# Shaping a minibinder for a Porphyromonas Rieske domain protein

Target, a Rieske domain-containing protein from Porphyromonas sp.: MRYFRGLALSLVALVGIFACDKEGHEQNTPLRSVWLNLPLQAQPYRALLEPTGAVTIVEPPTETSAIGYAGVLIVHGLLPNQFYAYDLSCPVENSPIIRIVGHDPLNVRCPKCQTKYDVLSGSGAVLSGSGRSPLRKYKAFYHEVERKLTISN

Starting design, a 90-residue minibinder: MSILKQFRRAVLIMKEAGLDPEEGKKALKNLLRKFEKTYPNPEALAEVLAEEADEIEEGEPTDLEGIREAMKAAIDDFEAEMKALEAASQ

Structure prediction before any mutation:
């Protein structure tokens, strides 16, 4: 009872804190196609082999690649083989050249309005600042045998 | 949310997921290593600390070494707590 109840309550509280508080805000990042196939064993993607690793893509790596509105931020989350992808556009600025910045996954923010965003838990939610809309998320599928990551929308 | 608060939130997420102590410790050490690489000296962190001033609670560290030591302590506490939970569930 205590063991099972504590786990269930913790999961609900965690989801409620980050997901529910921000779900009421409309996504406002312009929708553009995303298509990426990234071999994680190759540079510059090797950072994604470890939890908390992150890579940004602001130029299509191939002619068939599509990188959304402002480019893509890709994060290996806190748990093994858990990947998240976000558009680099700050939802406050809505410009393809004003990109969220943060080599430190604990301080991902817009350089203009200083809004901070969560990238480690997969929510894209606003953590502080003037923003209200979360980062636009993309699907990330990890092919474990091939160590390849597919990003799409 | 300040950098240190986000780090402690990461610890909480991993506790709630029931992650193995060694796997969790590795991920938290990766975060600490990235923090140290991003802020190798107090000047590198100064702008961030100024922007976080309203988010830092009383008694929390406000300098690079203090924040780094707090992160190290949180990693140690995570490992100790998770190992104790494993022992209690035998």
């Amino acid at each position: 009872m205590r063991y099972f109840r504590g786990l269930a309550l913790s999961l609900v509280a965690l989801v409620g804190i980050f997901a529910c508080d921000k779900e009421g805000h409309e996504q406002n990042t312009p929708l553009r196609s995303v298509w990426l196939n990234l071999p994680l064993q190759a540079q510059p993607y090797r950072a994604l082999l470890e939890p908390t690793g992150a890579v940004t893509i602001v130029e299509p790596p191939t002619e068939t690649s599509a990188i959304g509105y402002a480019g893509v931020l890709i994060v290996h989350g806190l748990l093994p083989n858990q990947f998240y992808a976000y558009d680099l556009s700050c939802p406050v600025e809505n410009s393809p050249i004003i990109r969220i910045v943060g080599h430190d996954p604990l301080n991902v923010r817009c350089p203009k309005c200083q809004t901070k965003y969560d990238v480690l838990s997969g929510s894209g939610a606003v953590l502080s600042g003037s923003g209200r809309s979360p980062l636009r998320k993309y699907k990330a599928f990890y092919h474990e045998v091939e160590r390849k990551l597919t990003i799409s929308n | 949310m300040s950098i240190l608060k986000q780090f402690r939130r990461a610890v909480l997420i991993m506790k709630e997921a029931g992650l193995d102590p060694e796997e969790g410790k590795k991920a938290l050490k990766n975060l600490l290593r990235k923090f140290e690489k991003t802020y190798p000296n107090p000047e590198a962190l100064a702008e961030v600390l100024a922007e976080e001033a309203d988010e830092i609670e009383e008694g929390e560290p406000t300098d690079l070494e203090g924040i780094r030591e707090a992160m190290k302590a949180a990693i140690d506490d995570f490992e100790a707590e998770m190992k104790a939970l494993e022992a209690a569930s035998q």

The site consists mostly of target loops, with nonpolar P51, L78, L79, P80, L106 and L127 alongside polar D104, N107, R109, K116 and S128. Binder helix 1 lies against the leucines, helix 2 runs past P51, T52 and D104, and helix 3 presents glutamates to R109 and K116.

All structures and outcomes here are computed by a prediction model, not measured. Each candidate adds substitutions to the working design, the best one so far, and is compared with it.

## 1. A27V

Binder A27, in helix 2, only grazes target P51, T52 and L78. What does valine do here?

Result: The candidate is more likely to bind, by the model, and becomes the working design. V27 rests against P51, so its extra methyl groups probably fill nonpolar space that alanine leaves open.

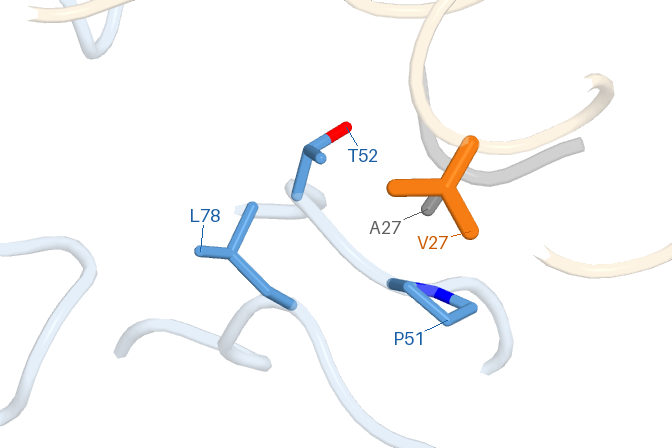
A27V beside target P51, T52 and L78, with the old side chain gray, the new one orange and target residues blue. Here and below, any dashes link polar atoms that lie close in one sampled model; the text follows the consensus of the predictions, so the two can differ.

## 2. D54E

Binder D54, in helix 3, has no lasting contact with the target. Does a longer acid matter?

Result: The model sees about the same chance of binding, and D54 stays. Glutamate keeps the charge and also finds no target partner.

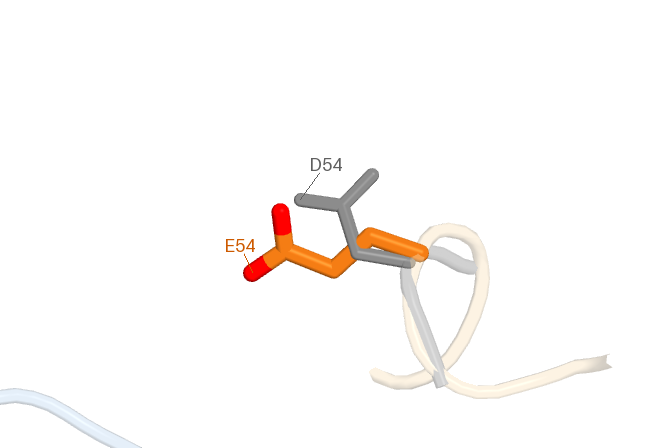
D54E, with no target residue near enough to draw.

## 3. R9A/M14L/T38I

In binder helix 1, R9 forms a salt bridge with target D118 and M14 leans on L78. In helix 2, T38 meets target D104. How do these substitutions fare together?

Result: Binding becomes more likely, by the model, and all three join A27V in the working design. A9 gives up the salt bridge, L14 keeps the L78 contact, and I38 reaches H103 as well as D104. Binder V27 also gains L78, while K34 trades P105 for T52. Better nonpolar packing may explain the gain, but no single substitution can be credited.

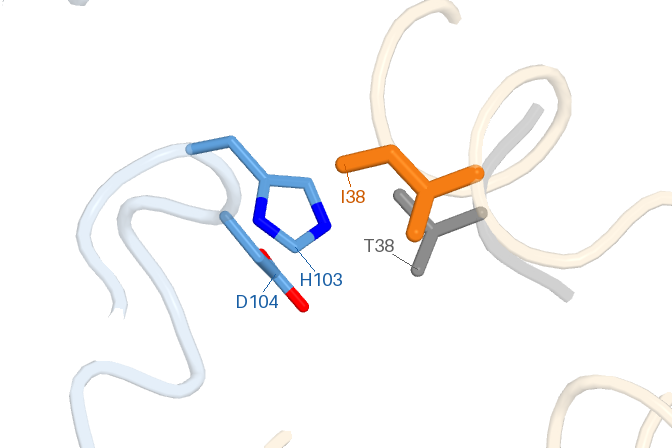
T38I beside target H103 and D104.

## 4. R8L

Binder R8 sits in helix 1 without engaging the target. What follows from replacing its charge with a nonpolar group?

Result: Predicted binding is essentially unchanged, so R8 remains. L8 finds no steady contact either, despite belonging to an interface helix.

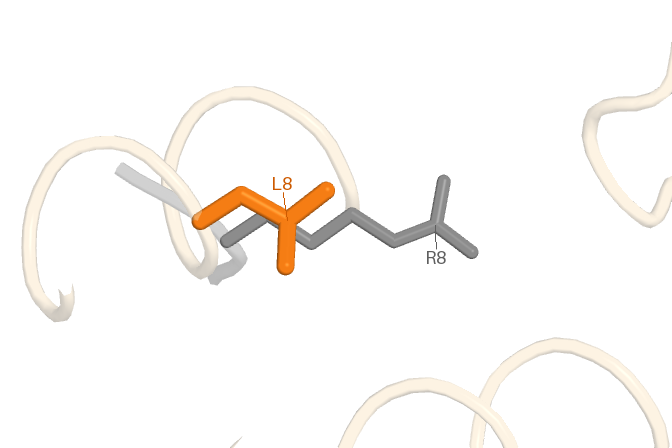
R8L, with no target residue in drawing range.

## 5. Q6R/L19V/E55D

Binder Q6, in helix 1, hydrogen-bonds to the backbone of target L106 and lies against L106 and L127. Loop residue L19 touches target P80, and E55 in helix 3 hydrogen-bonds to S128. What happens when all three change?

Result: This candidate is far less likely to bind, by the model, and is dropped. R6 keeps the L106 contacts but loses L127 and brings positive charge near target K116. The shorter V19 and D55 merely brush L79 and S128, respectively. Binder M1 loses K116 and L127, and I3 loses N107, although E51 gains a salt bridge to K116. Repulsion and a loosened N-terminus are plausible causes, but the substitutions' effects cannot be separated.

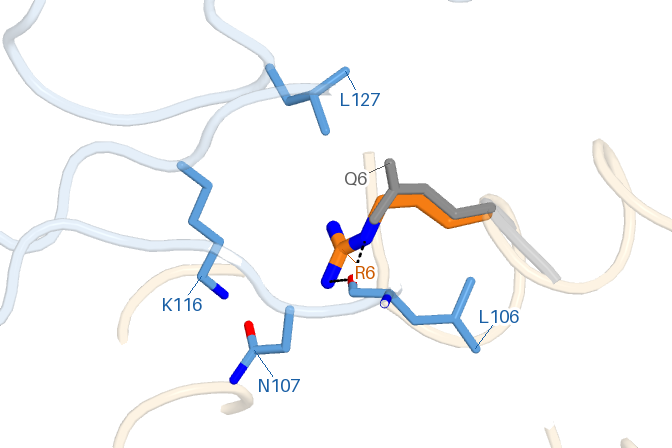
Q6R near target L106, N107, K116 and L127, with the old binder overlaid on the new pose.

## 6. I13L/A17M/E51K

In binder helix 1, I13 contacts target L78 and A17 contacts L79. E51, in helix 3, rests on target Q114. How does this combination compare?

Result: The model rates binding less likely, and the working design stands. L13 and M17 keep their partners and add target L14 and L7, respectively. K51 still meets Q114 but lies against positively charged R109. Binder L19 loses P80, and the Q6 hydrogen bond moves from L106 to K116. Repulsion may outweigh the added packing, though E51K is not tested alone.

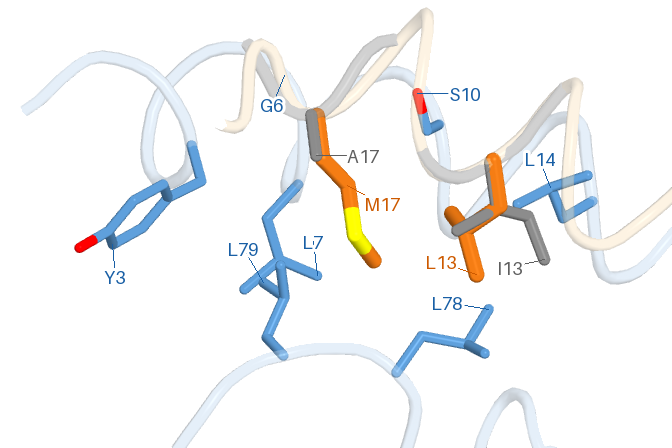
A17M and I13L near target L7, L14, L78 and L79, with the old binder overlaid on the new pose.

## 7. R8L/L12Q/A73E

Binder R8 and L12 in helix 1, and A73 in helix 4, lack steady target contacts. Does shifting their charge and polarity register?

Result: The modelled likelihood of binding hardly moves, and none is kept. The replacements likewise stay clear of the target.

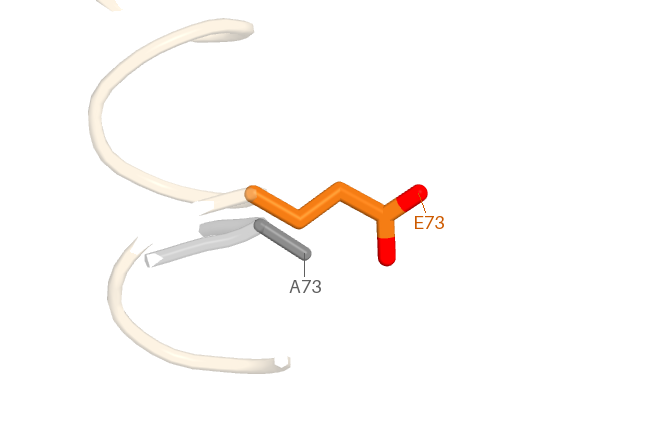
A73E, with no target residue close enough to show.

## 8. Q6S

Binder Q6 spans target L106 and L127 and hydrogen-bonds to the L106 backbone. What does a short polar side chain do in its place?

Result: Serine makes binding less likely, by the model, so Q6 stays. S6 hydrogen-bonds to N107 but leaves both leucines. Binder L31 gains P105, while V48 loses N107 and K34 loses a hydrogen bond to T52. Serine is probably too small to cover the leucine surface.

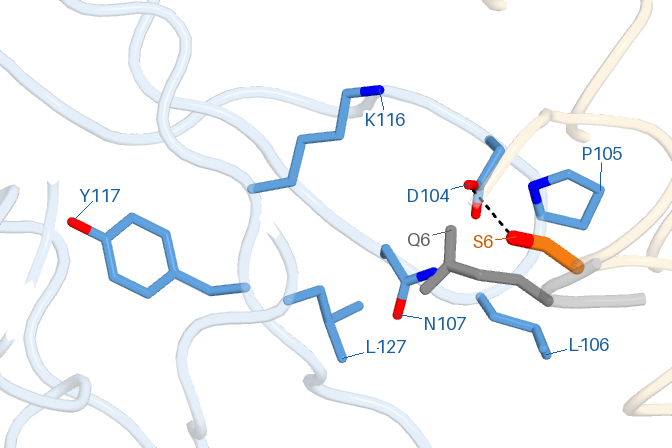
Q6S among target residues including L106, N107, K116 and L127.

## 9. A73E

Binder A73, in helix 4, has no regular target partner. What does glutamate do there on its own?

Result: Binding is predicted to be about as likely as before, and A73 is retained. E73 makes no steady contact, as in candidate 7.

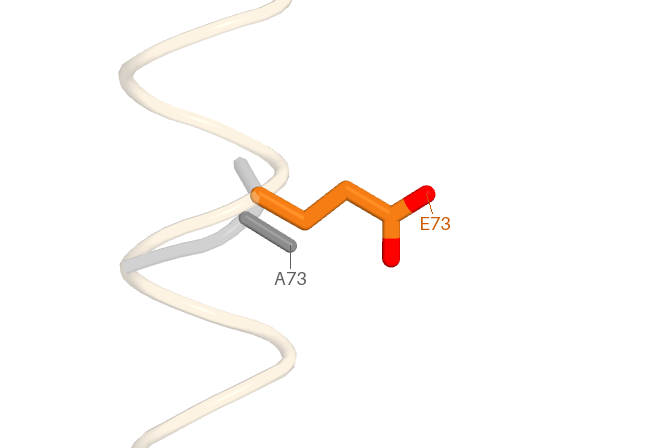
A73E alone, with no target residue in drawing range.

## 10. E23Q

Binder E23, in helix 2, skims target P80. Does neutralizing it make a difference?

Result: The model finds little change in the chance of binding, so E23 stays. Q23 has no lasting contact, suggesting that the brush with P80 contributes little.

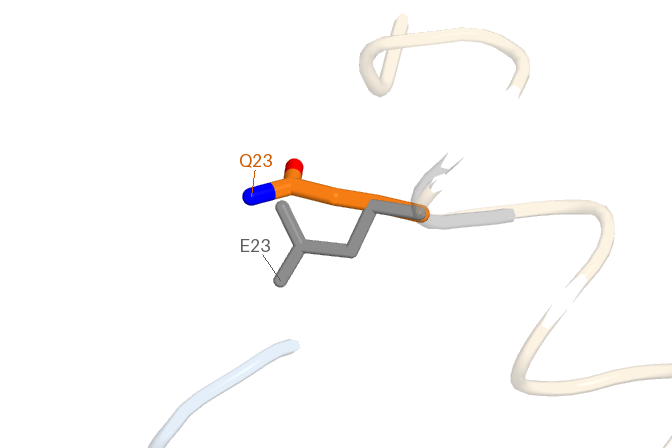
E23Q, with the old binder overlaid on the new pose and no target residue near enough to draw.

## 11. V48P

Binder V48, in helix 3, sits against target N107. How does proline compare?

Result: The candidate is less likely to bind, by the model, and is set aside. P48 has no steady target contact and the binder shifts position. I38 loses target H103, and E55 loses its hydrogen bond to S128. Proline lacks a backbone amide hydrogen and may disturb the helix as well as the local fit.

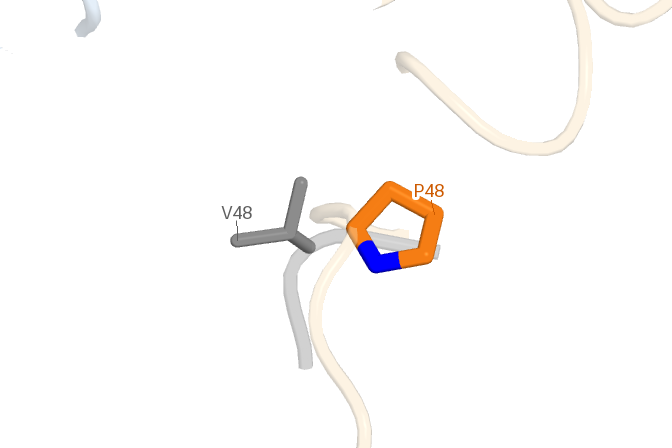
V48P, with the old binder overlaid on the new pose and no target residue close enough to show.

## 12. Q6Y

Binder Q6 covers target L106 and L127 while bonding to the L106 backbone. What about an aromatic ring here?

Result: By the model, binding is about equally likely, and Q6 is retained. Y6 keeps both leucines, adds target F18, D118 and L120, and hydrogen-bonds to D118 and the V119 and L120 backbones instead of L106. Binder L31 and K34 gain P105. Covering both leucines may be what glutamine and tyrosine share, but the contacts do not explain why the extras bring no gain.

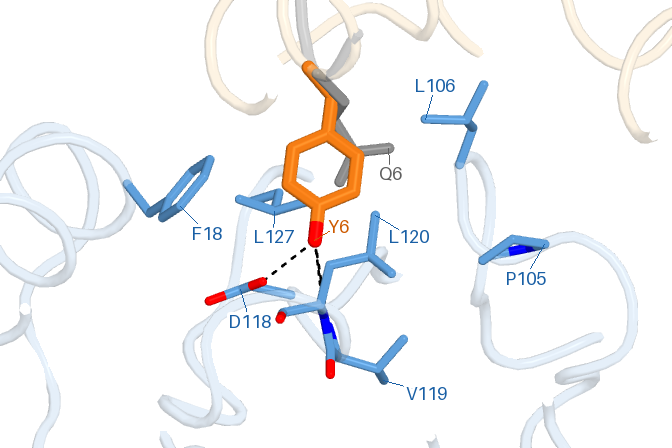
Q6Y near target F18, L106, D118, V119, L120 and L127, with the old binder overlaid on the new pose.

## 13. V48I

Binder V48 contacts target N107. Isoleucine keeps its branching and adds a carbon. What is the effect?

Result: Binding is less likely in the model's estimate, so valine stays. I48 only grazes N107 and R109, while binder K34 loses its packing against T52 and E55 its bond to S128. Both replacements at 48 weaken the N107 contact, which suggests that valine's particular shape matters.

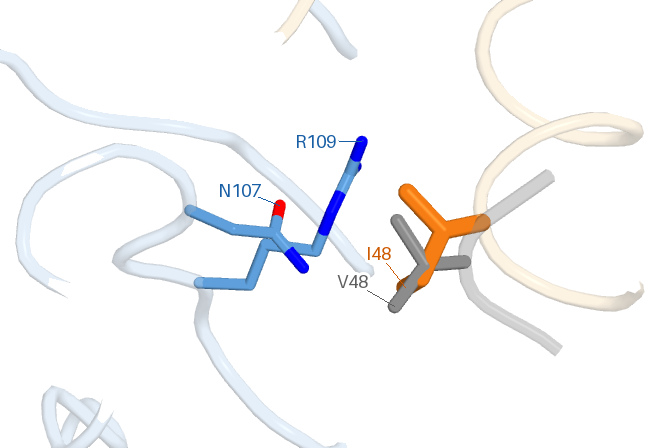
V48I beside target N107 and R109.

## 14. E51Q

Binder E51 lies against target Q114. What happens when its acid becomes an amide?

Result: The predicted chance of binding stays roughly level, and E51 remains. Q51 hydrogen-bonds to R109 and Q114, but binder E52 loses its K116 salt bridge and Q6 switches its hydrogen bond from L106 to K116. These changes may cancel. Unlike lysine, glutamine brings no positive charge to R109.

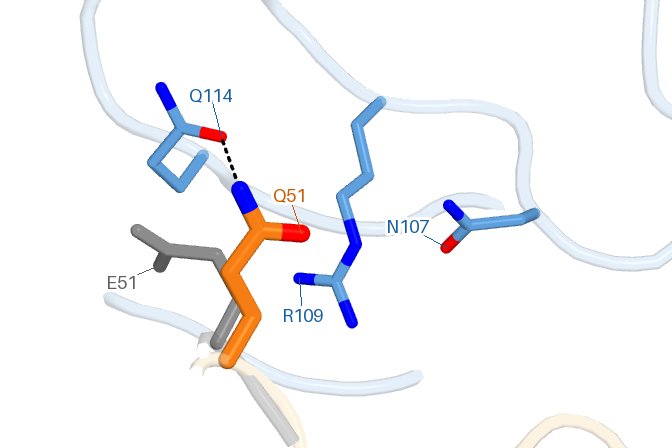
E51Q beside target N107, R109 and Q114.

## 15. E55Q

Binder E55 hydrogen-bonds to target S128. How does the same acid-to-amide change play out here?

Result: The candidate is about as likely to bind, by the model, and is not adopted. Q55 makes only glancing contact with L127 and S128. The hydrogen bond thus seems dispensable, and its loss alone probably does not explain candidates 5, 11 or 13.

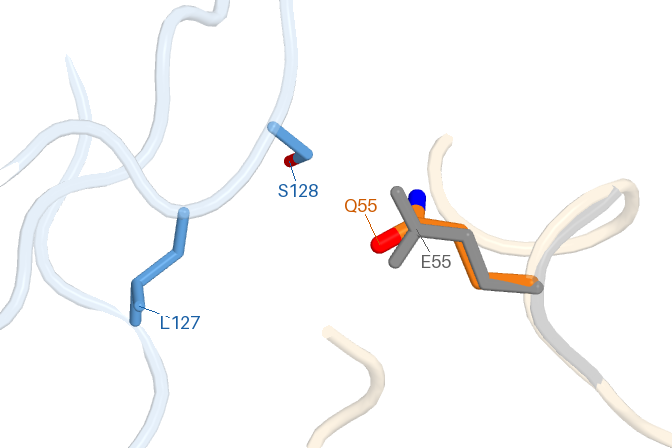
E55Q near target L127 and S128, with the old binder overlaid on the new pose.

## 16. S2T/K5Q/L12Q

Binder S2, in the N-terminal loop, brushes target K116, while K5 and L12 in helix 1 have no steady partners. What do these substitutions change?

Result: Modelled binding is much the same, and the working design stands. T2 still only brushes K116, and Q5 and Q12 remain unengaged.

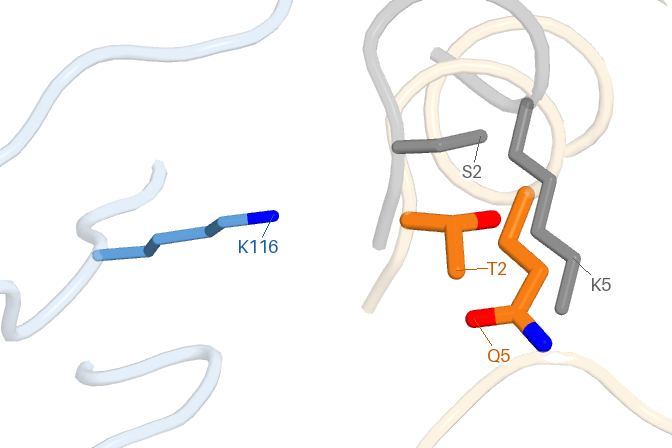
S2T and K5Q with target K116.

## What this target wants

The best design is candidate 3, carrying R9A/M14L/A27V/T38I. By the model, it is far more likely to bind than the starting design, and its interface is predicted with confidence.

Final design: MSILKQFRAAVLILKEAGLDPEEGKKVLKNLLRKFEKIYPNPEALAEVLAEEADEIEEGEPTDLEGIREAMKAAIDDFEAEMKALEAASQ

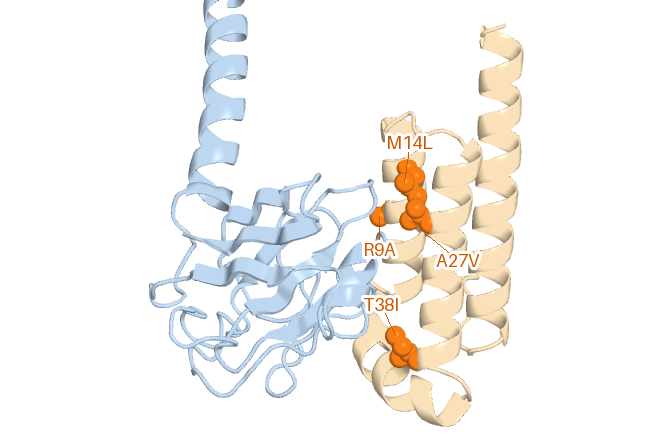
The final complex, with the target pale blue, the binder pale orange and side chains that differ from the start as orange spheres.

The predictions favor a nonpolar face over the target's leucines and prolines. Binder I3, F7 and L31 meet L106, while A10, I13 and L14 meet L78, A17 meets L79 and L19 meets P80. Valine at 27, against P51 and L78, is the only gain traced to a single substitution. A9, L14 and I38 are favored as a set, with I38 against H103 and D104.

Position 6 appears to need enough bulk to cover L106 and L127, which glutamine or tyrosine supplies, and position 48 favors valine against N107. Around these, binder M1 holds L127, K34 and Y39 hydrogen-bond to T52 and D104, respectively, and E52 pairs with K116. Positions 51 and 55 each accept glutamate or glutamine.

The predictions disfavor serine at 6 and proline or isoleucine at 48. They also caution against positive charge near target K116 or R109, though that evidence comes only from combined substitutions. The changes tried away from the interface make little predicted difference.